Tuning a nanobody against a MarR-type protein

The target is an HTH marR-type domain-containing protein from Halomonadaceae.

Target sequence: MKRQILDTLGELSFVSRGRLQEMARREGMTLQPFQQRVLSFVGRFPDQKQQQLMQQFGRDKGQVARAFKALEQQGLIRRCGRSTPKRIVQAEMTPEGEAYFQRLEQVRLTLAEAALEGFSEQEAHQLEAFLRRIIHNVGRTEETPSGQEPRE

Starting nanobody, numbered sequentially like the target: QVQLVESGGGLVQAGDSLRLSCAASGRTFKLFSMGWFRQALGKEREFVAVISGDGKNTYYTDSVKGRFTISRDNAKNTVYLQMNSLKPEDTAVYYCARSRERGFYPSSYEGYYAYWGQGTQVTVSS

Backbone model:
Amino acid sequence: MKRQILDTLGELSFVSRGRLQEMARREGMTLQPFQQRVLSFVGRFPDQKQQQLMQQFGRDKGQVARAFKALEQQGLIRRCGRSTPKRIVQAEMTPEGEAYFQRLEQVRLTLAEAALEGFSEQEAHQLEAFLRRIIHNVGRTEETPSGQEPRE
Amino acid sequence: QVQLVESGGGLVQAGDSLRLSCAASGRTFKLFSMGWFRQALGKEREFVAVISGDGKNTYYTDSVKGRFTISRDNAKNTVYLQMNSLKPEDTAVYYCARSRERGFYPSSYEGYYAYWGQGTQVTVSS
């Protein structure tokens, strides 16, 4: 049963991403899927710098950089920041980027409402709590004792 | 770097009013939801109220509805909790919290908040 729960969560993630992309296309939204995820992250976490965003996506550093460039070339973000020894650069939403982000957020809300249709408020709260416990437990498997820590 | 500092706690009698303030740092304050939580001695911290970044949406736990009002002043980077008709059951350390991401989620889930103040004690005597 426990492995099947994790398999079901993987399936949910795949189905939800596909449905989100379909709904976005019907709204006339034209960003490539990864560019759209990057824009969403910039909009959701406006206080985070580009380096923190790159850490979120990890091994996709080149893809992240290309996505930022594409979003900038499309006028959806602009890079903002001073030359520093750390080369810290922060992205800001343009008015056009903000409008795109708000439309995407509405699509994500619509999908969430459809996905949780028929759930009581208590059921939805309990489900969220369970999912957060699973996320926490998975994160703990990466925190093996020092000196014995396996690397993925 | 987000810093949150609560003030305005104290000792009051049942039925009194008290206003808590939370001063926040950063120029993006108006983009994030702000919440109040409380923790009574020997209990888990519990959600009290949340307000959206623009101040237009609020959500309250049932036990404070009609008695507490959350508000914010984005020009001063400050969120408030007006507590009226205080009861001994409201005795707790009150914490200000900022949401992890932009947006508004009317939920009691602590995981939605990434930054926390040190708390201010509110004690309501009979």

All structures and binding outcomes here are computed predictions, and none is an experimental measurement.

Binder F32, in CDR1, rests against target P46 and D47. What is the predicted binding outcome of F32N? A reduction, so the starting design remains the current lead. N32 only grazes target P46, and the pose shifts, bringing binder Y59 to target H125 and binder E101 to target R132. A small polar amide probably cannot cover the proline as an aromatic ring does.

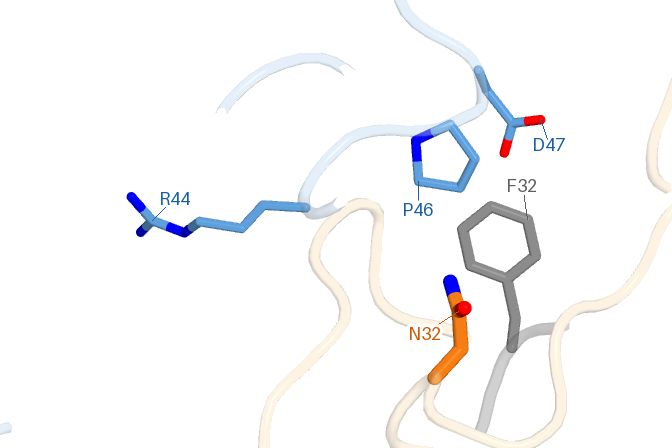
F32N is shown near target R44, P46 and D47, with the old side chain gray, the new one orange and target residues blue. These views use one predicted model apiece and draw its polar contacts as dashes; only those that persist from model to model count as bonds in the text.

Binder R27 forms a salt bridge with target E92, while binder E101, in CDR3, forms one with target R44 and leans on F45. Would changing both along with F32, as R27K, F32W and E101D, improve predicted binding? No, it is a setback. D101 keeps its contacts, but K27 has no steady partner and W32 holds target P46 without D47. The pose shifts, and binder Y105 hydrogen-bonds to target R44. Preserving charge and aromatic character is apparently not enough.

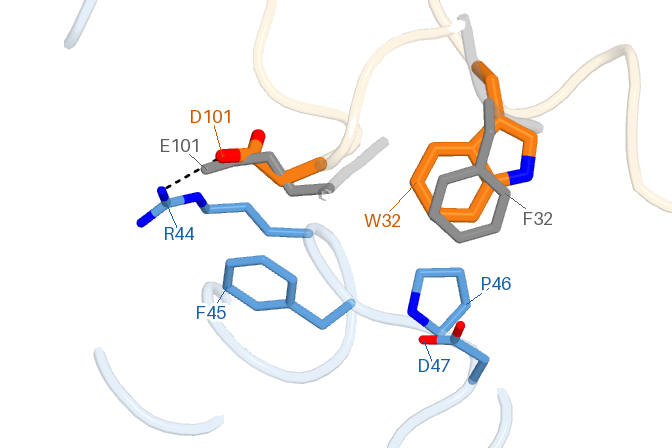
E101D and F32W are shown with target R44, F45, P46 and D47.

In CDR3, binder Y109 lies against target E128, and binder G111 has no steady contact. Do Y109F and G111S leave the target bound more firmly in the model? Yes, more firmly, and this mutant becomes the current lead. F109 spans target A124, H125 and E128, while S111 hydrogen-bonds to target E128 and touches R132. Binder F104 also reaches target F101 and Q102, and binder Y105 hydrogen-bonds to target Q106. A less polar ring and an added serine hydroxyl may both suit this helix, but their effects cannot be separated.

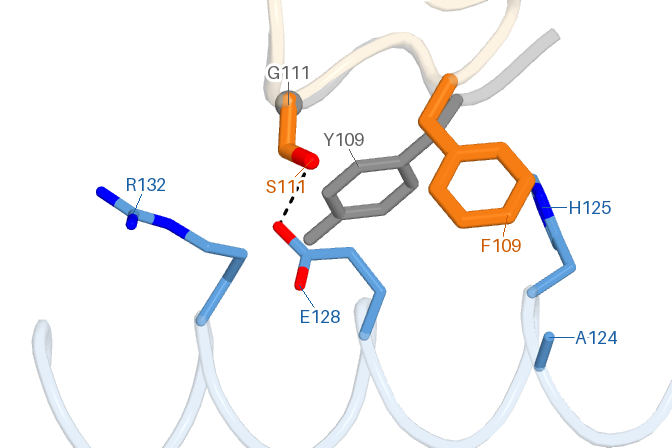
Y109F and G111S are shown with target A124, H125, E128 and R132, the old binder laid onto the new pose.

Binder D54 has no steady partner, R100 sits near the like-charged target R132, and binder G103 brushes target E105. Are D54N, R100K and G103R harmful or helpful to the modelled complex? Helpful, and all three carry forward. N54 remains unengaged and K100 grazes target F45. R103 lies against target R44 and F101 and forms a salt bridge with E105, while binder F104 loses its contacts. The new charge pair may outweigh repulsion from target R44 and R108, though no replacement is isolated.

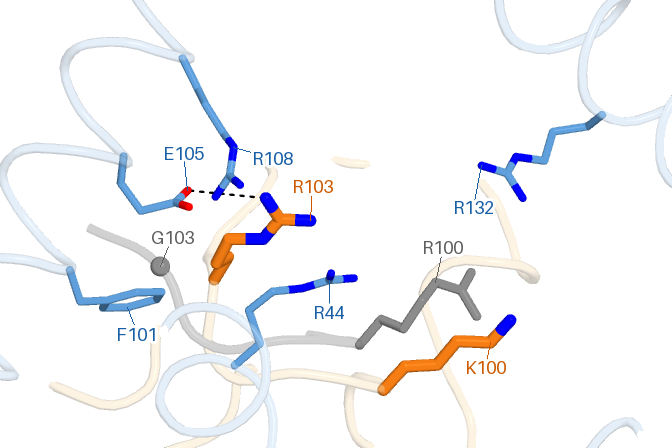
G103R and R100K are shown with target R44, F101, E105, R108 and R132.

Binder F32 and E101 together cover target R44 through D47, and binder S111 touches target R132. Is the effect of F32K, E101M and S111Y on predicted affinity positive, negative or null? Strongly negative. The mutant cannot be placed reliably, so its contacts are unknown. Losing a ring and a salt bridge while enlarging a small residue could each contribute.

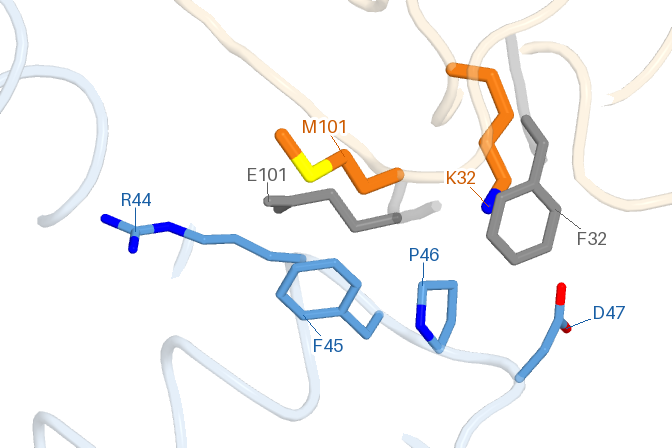
E101M and F32K are shown with target R44, F45, P46 and D47.

Binder S99 makes no lasting contact with the target. What does S99A do to predicted binding? It reduces it, and the current lead stays. A99 is equally unengaged, but binder R103 no longer nestles against target R44, F101 and E105. The serine hydroxyl may help shape CDR3, although the contacts do not establish this.

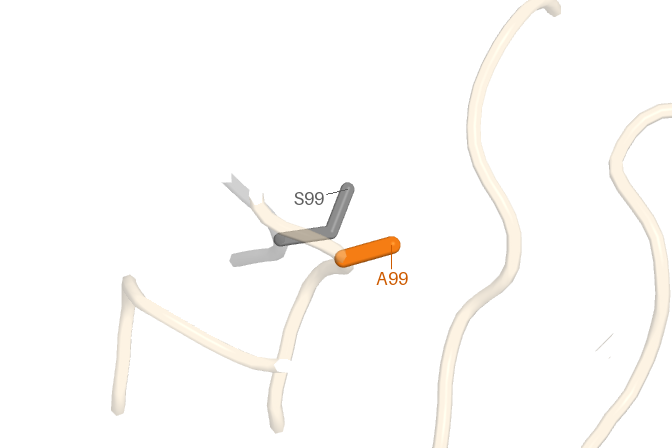
S99A is shown with no target residue close enough to draw.

Binder E101 pairs with target R44, binder R103 pairs with target E105, and binder F109 covers target H125, E128 and A129. Would E101D, R103N and F109H improve on the current lead? No, a large setback is predicted. D101 retains its salt bridge, but N103 disengages and H109 moves to target R132. The losses at binder 103 and 109 are plausible causes, though the shorter acid may also matter.

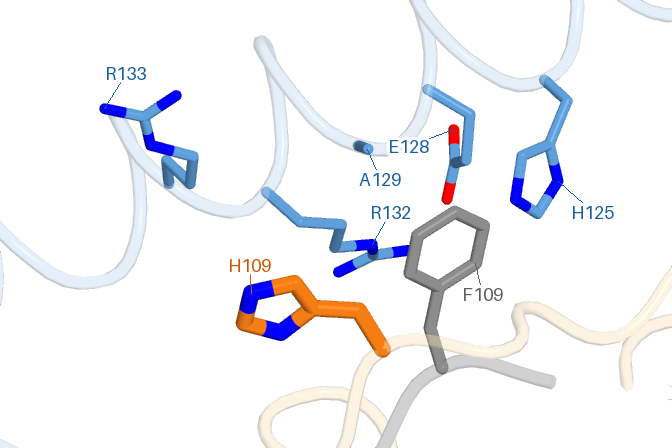
F109H is shown with target H125, E128, A129, R132 and R133.

Binder L31 touches target P46, binder S108 hydrogen-bonds to target H125, and binder Y115 has no steady partner. With L31T, S108N and Y115W, is the target predicted to be held more firmly? No, less firmly. N108 keeps the hydrogen bond and W115 stays unengaged, but T31 loses target P46, and binder F32 slips off target D47. Threonine may be too short to reach the proline.

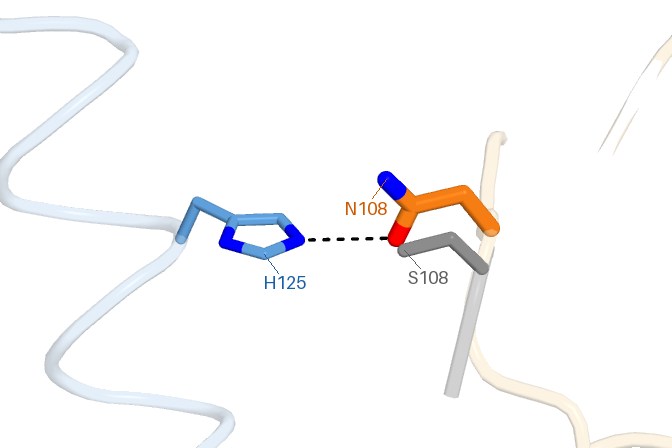
S108N is shown with target H125.

Binder R102 hydrogen-bonds to the target backbone at G43 and R44, lies against target R44, P46 and F101, and pairs with target E98. Binder S111 touches target R132. Do R102L and S111E harm or help the predicted complex? They harm it greatly, and no dependable binding arrangement emerges. Leucine cannot supply arginine's charge or side-chain hydrogen bonds, a likely cost, though S111E may share the blame.

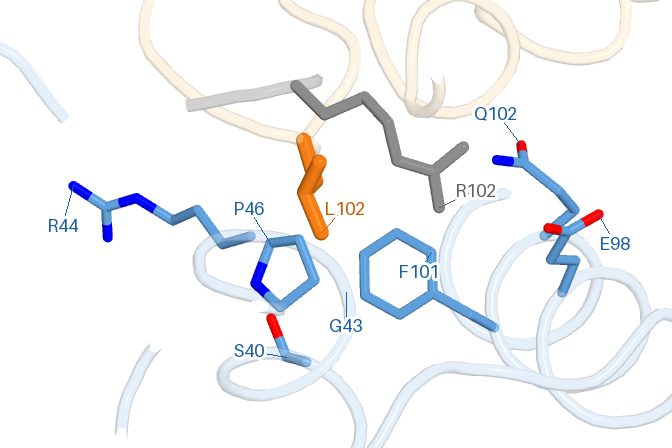
R102L is shown with target S40, G43, R44, P46, E98, F101 and Q102.

Binder K100 only skims target F45. Is the computed effect of K100D on affinity positive, negative or null? Negative. D100 gains a hydrogen bond to target Q48, but the pose shifts, separating binder L31 from target P46 and binder F32 from target D47. The new bond seems not to repay the disturbed CDR1 packing.

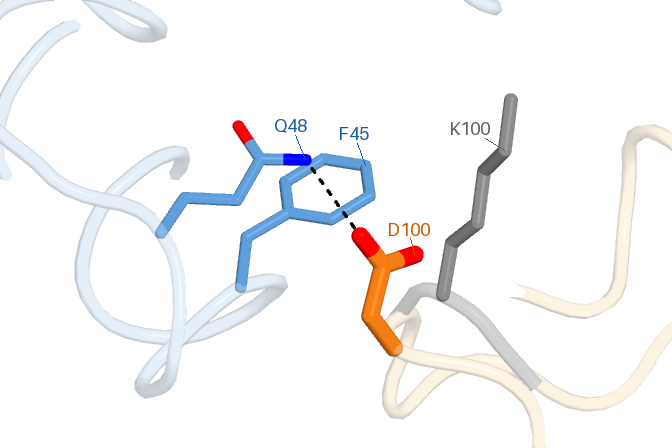
K100D is shown with target F45 and Q48, the old binder laid onto the new pose.

Binder R98 forms a salt bridge with target D47. What binding outcome is expected from R98Y? A reduction. Y98 finds no steady partner, and binder F32 also loses target D47. Since this replacement comes alone, it is good evidence that the acidic loop residue favors a positive partner.

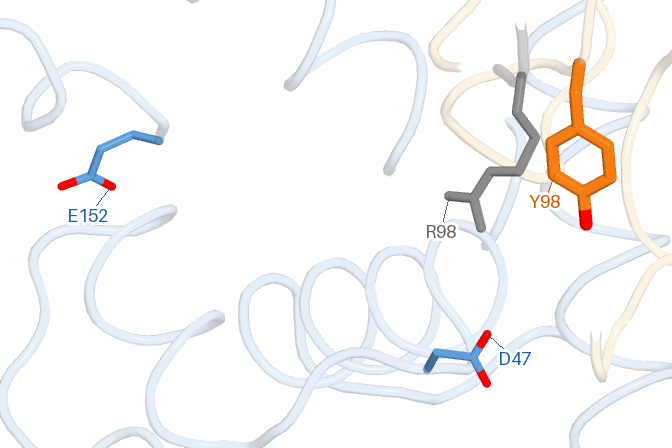
R98Y is shown with target D47 and E152.

Binder R103 contacts target R44, F101 and E105, whereas binder F104 and A114 have no steady contacts. Would a mutant carrying R103L, F104P and A114G improve predicted binding? No, it is a step back. L103 disengages, P104 just brushes target E105, and the pose shifts, taking binder F109 off target A129. Both the lost charge and the altered backbone flexibility from proline and glycine could be responsible.

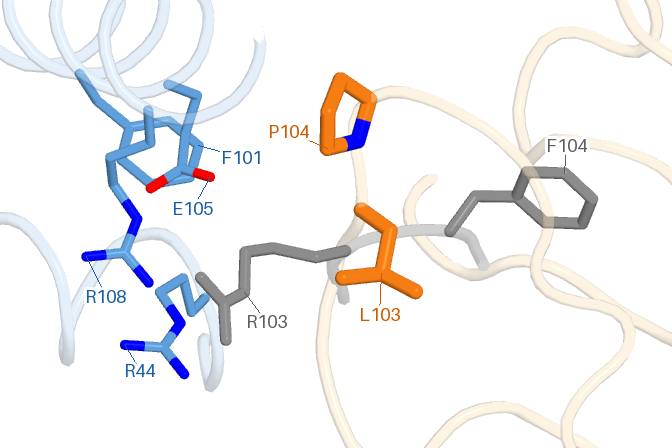
R103L and F104P are shown with target R44, F101, E105 and R108.

Binder P106 makes no lasting contact with the target. Does P106V leave the target bound more firmly in the model? Yes, more firmly, and this mutant becomes the current lead. V106 is also unengaged, but binder F104 settles against target F101, Q102 and E105. Meanwhile binder R103 withdraws from target F101 and E105, and binder R102 loses its bond to target G43. Removing proline's backbone constraint may let CDR3 seat the F104 ring better.

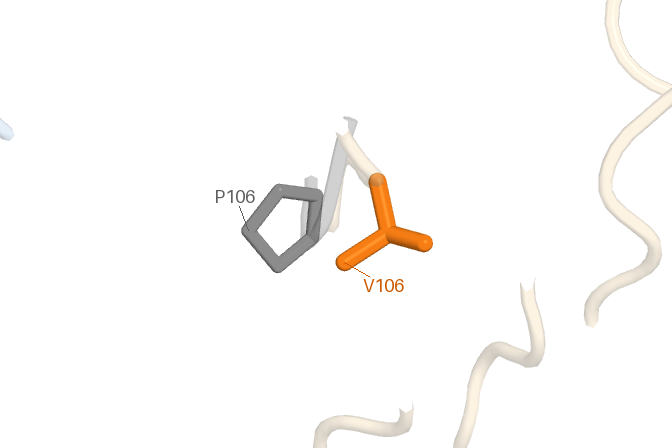
P106V is shown with no target residue close enough to draw.

Binder R27 now only grazes target Q90 and E92, binder L31 touches target P46, and binder F109 covers target H125, E128 and A129. Are R27F, L31E and F109W harmful or helpful to the modelled complex? Very harmful. In a shifted pose, F27 has no steady partner, E31 sits near the like-charged target E98, and W109 moves to target R132 and R133. Charge repulsion and an ill-fitting ring are both plausible causes.

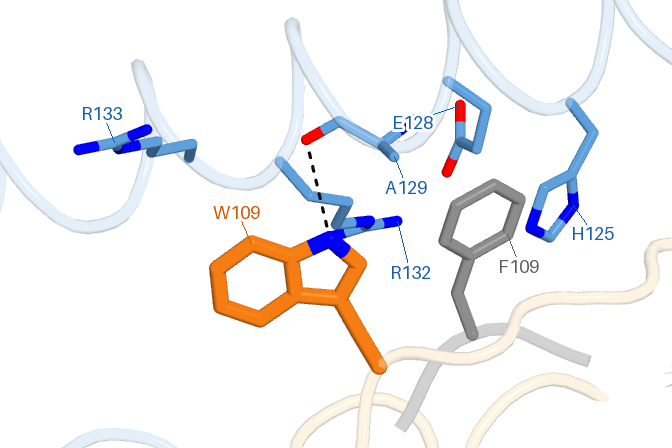
F109W is shown with target H125, E128, A129, R132 and R133.

Next to the loosely engaged binder R27, T28 rests on target P46, while binder R102 contacts target R44, E98 and F101. Is the effect of R27Y, T28E and R102W on predicted affinity positive, negative or null? Strongly negative, with no trustworthy placement of the binder. As with R102L, losing arginine's salt bridge is a likely factor, but the CDR1 replacements cannot be excluded.

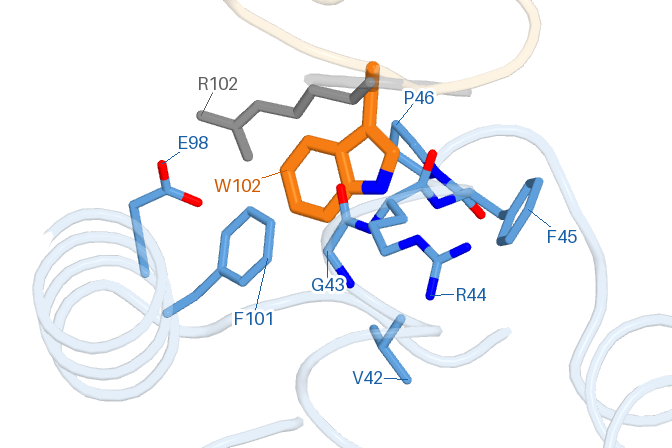
R102W is shown with target V42, G43, R44, F45, P46, E98 and F101, the mutant laid onto the earlier design's pose.

Binder F32 lies on target P46 and D47, binder F109 on the target helix around E128, and binder S111 hydrogen-bonds to target R132. What is the predicted outcome of F32N, F109W and S111I? A large reduction in binding. The pose shifts, N32 only skims its partners, W109 disengages, and I111 touches target R132 without the hydrogen bond. F32N is unfavorable alone, and the CDR3 replacements probably add to the cost.

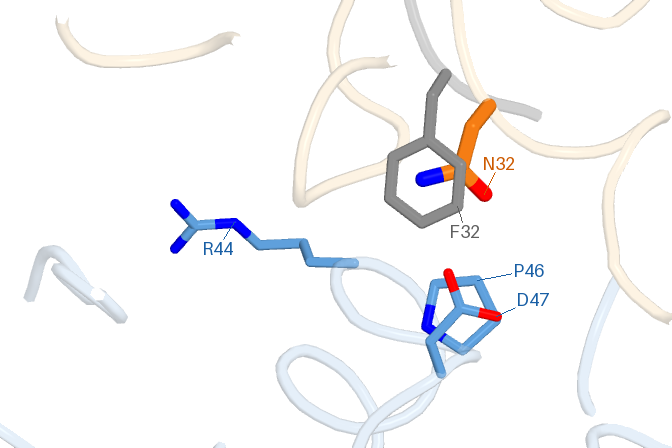
F32N is shown with target R44, P46 and D47.

Binder E101 and R102 form salt bridges with target R44 and E98 respectively, and binder Y112 hydrogen-bonds to target E128 and leans on R132. Would E101Y, R102N and Y112H improve on the current lead? No, the prediction is a severe setback. The complex is too uncertain to assign contacts, but removing neighboring salt bridges plausibly unseats CDR3.

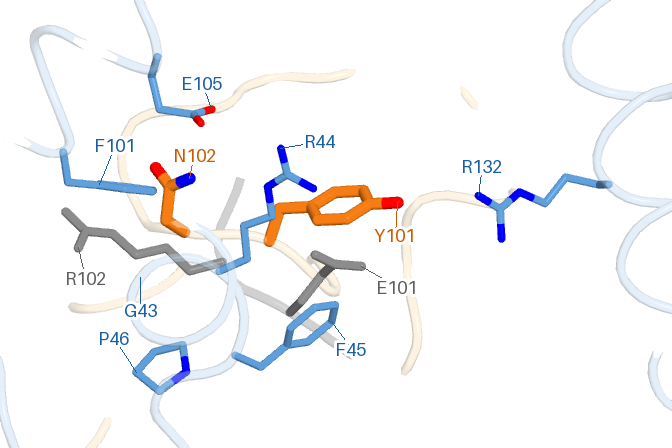
R102N and E101Y are shown with target G43, R44, F45, P46, F101, E105 and R132.

Binder R98 pairs with target D47, while binder F109 and S111 engage the target helix from H125 to R132. Do R98N, F109T and S111W give a firmer predicted hold? No, a much weaker one. N98 and T109 lose their partners, W111 lies against target R132 without the hydrogen bond, and binder F104 leaves target F101 and Q102 as the pose shifts. Weakening separate patches at once probably explains the size of the loss.

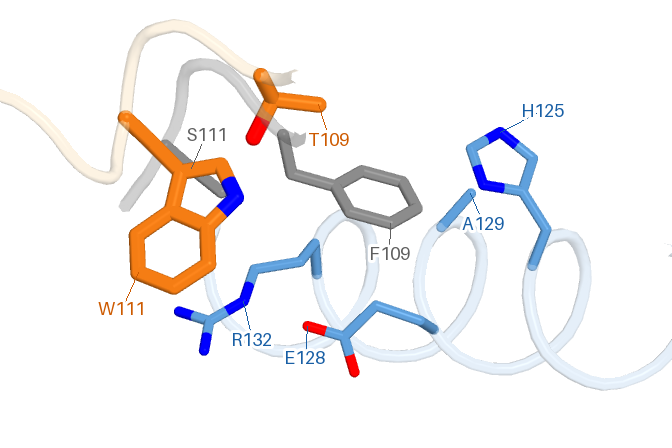
F109T and S111W are shown with target H125, E128, A129 and R132.

The best design is the P106V mutant, which also carries D54N, R100K, G103R, Y109F and G111S. Its interface is confidently modelled, and its predicted binding is far better than that of the starting design.

Final sequence: QVQLVESGGGLVQAGDSLRLSCAASGRTFKLFSMGWFRQALGKEREFVAVISGNGKNTYYTDSVKGRFTISRDNAKNTVYLQMNSLKPEDTAVYYCARSKERRFYVSSFESYYAYWGQGTQVTVSS

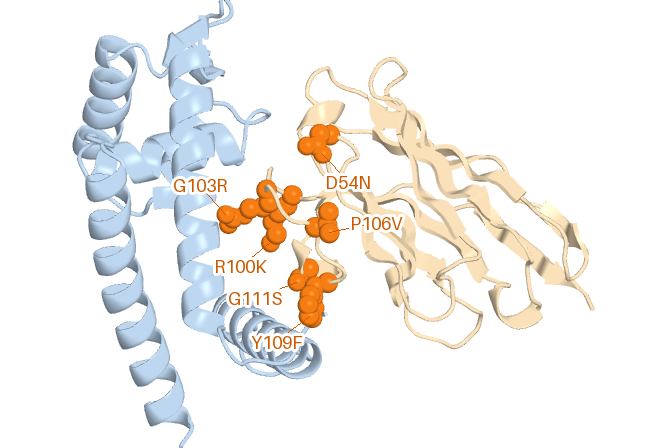
The whole final complex is shown with the target pale blue, the binder pale orange and side chains that differ from the start as orange spheres.

The predictions favor a binder that grips the target loop from R44 to D47 and two nearby helices. On the loop, they favor leucine at binder 31 and phenylalanine at 32 against target P46, arginine at binder 98 for target D47, and glutamate at binder 101 for target R44. On one helix, binder R102 pairs with target E98 and binder F104 covers target F101, Q102 and E105, apparently helped by valine at binder 106. On the other, binder F109 lies across target H125, E128 and A129, while the small polar S111 and aromatic Y112 of the binder hydrogen-bond to target R132 and E128 respectively.

The predictions disfavor asparagine at binder 32, tyrosine at 98, an acid at 100, and even trimming the noncontacting S99 to alanine. Mutants that remove binder R102 or R103, shorten or charge L31, enlarge S111, or put histidine, threonine or tryptophan at 109 also fare worse, though that evidence comes only from combined replacements.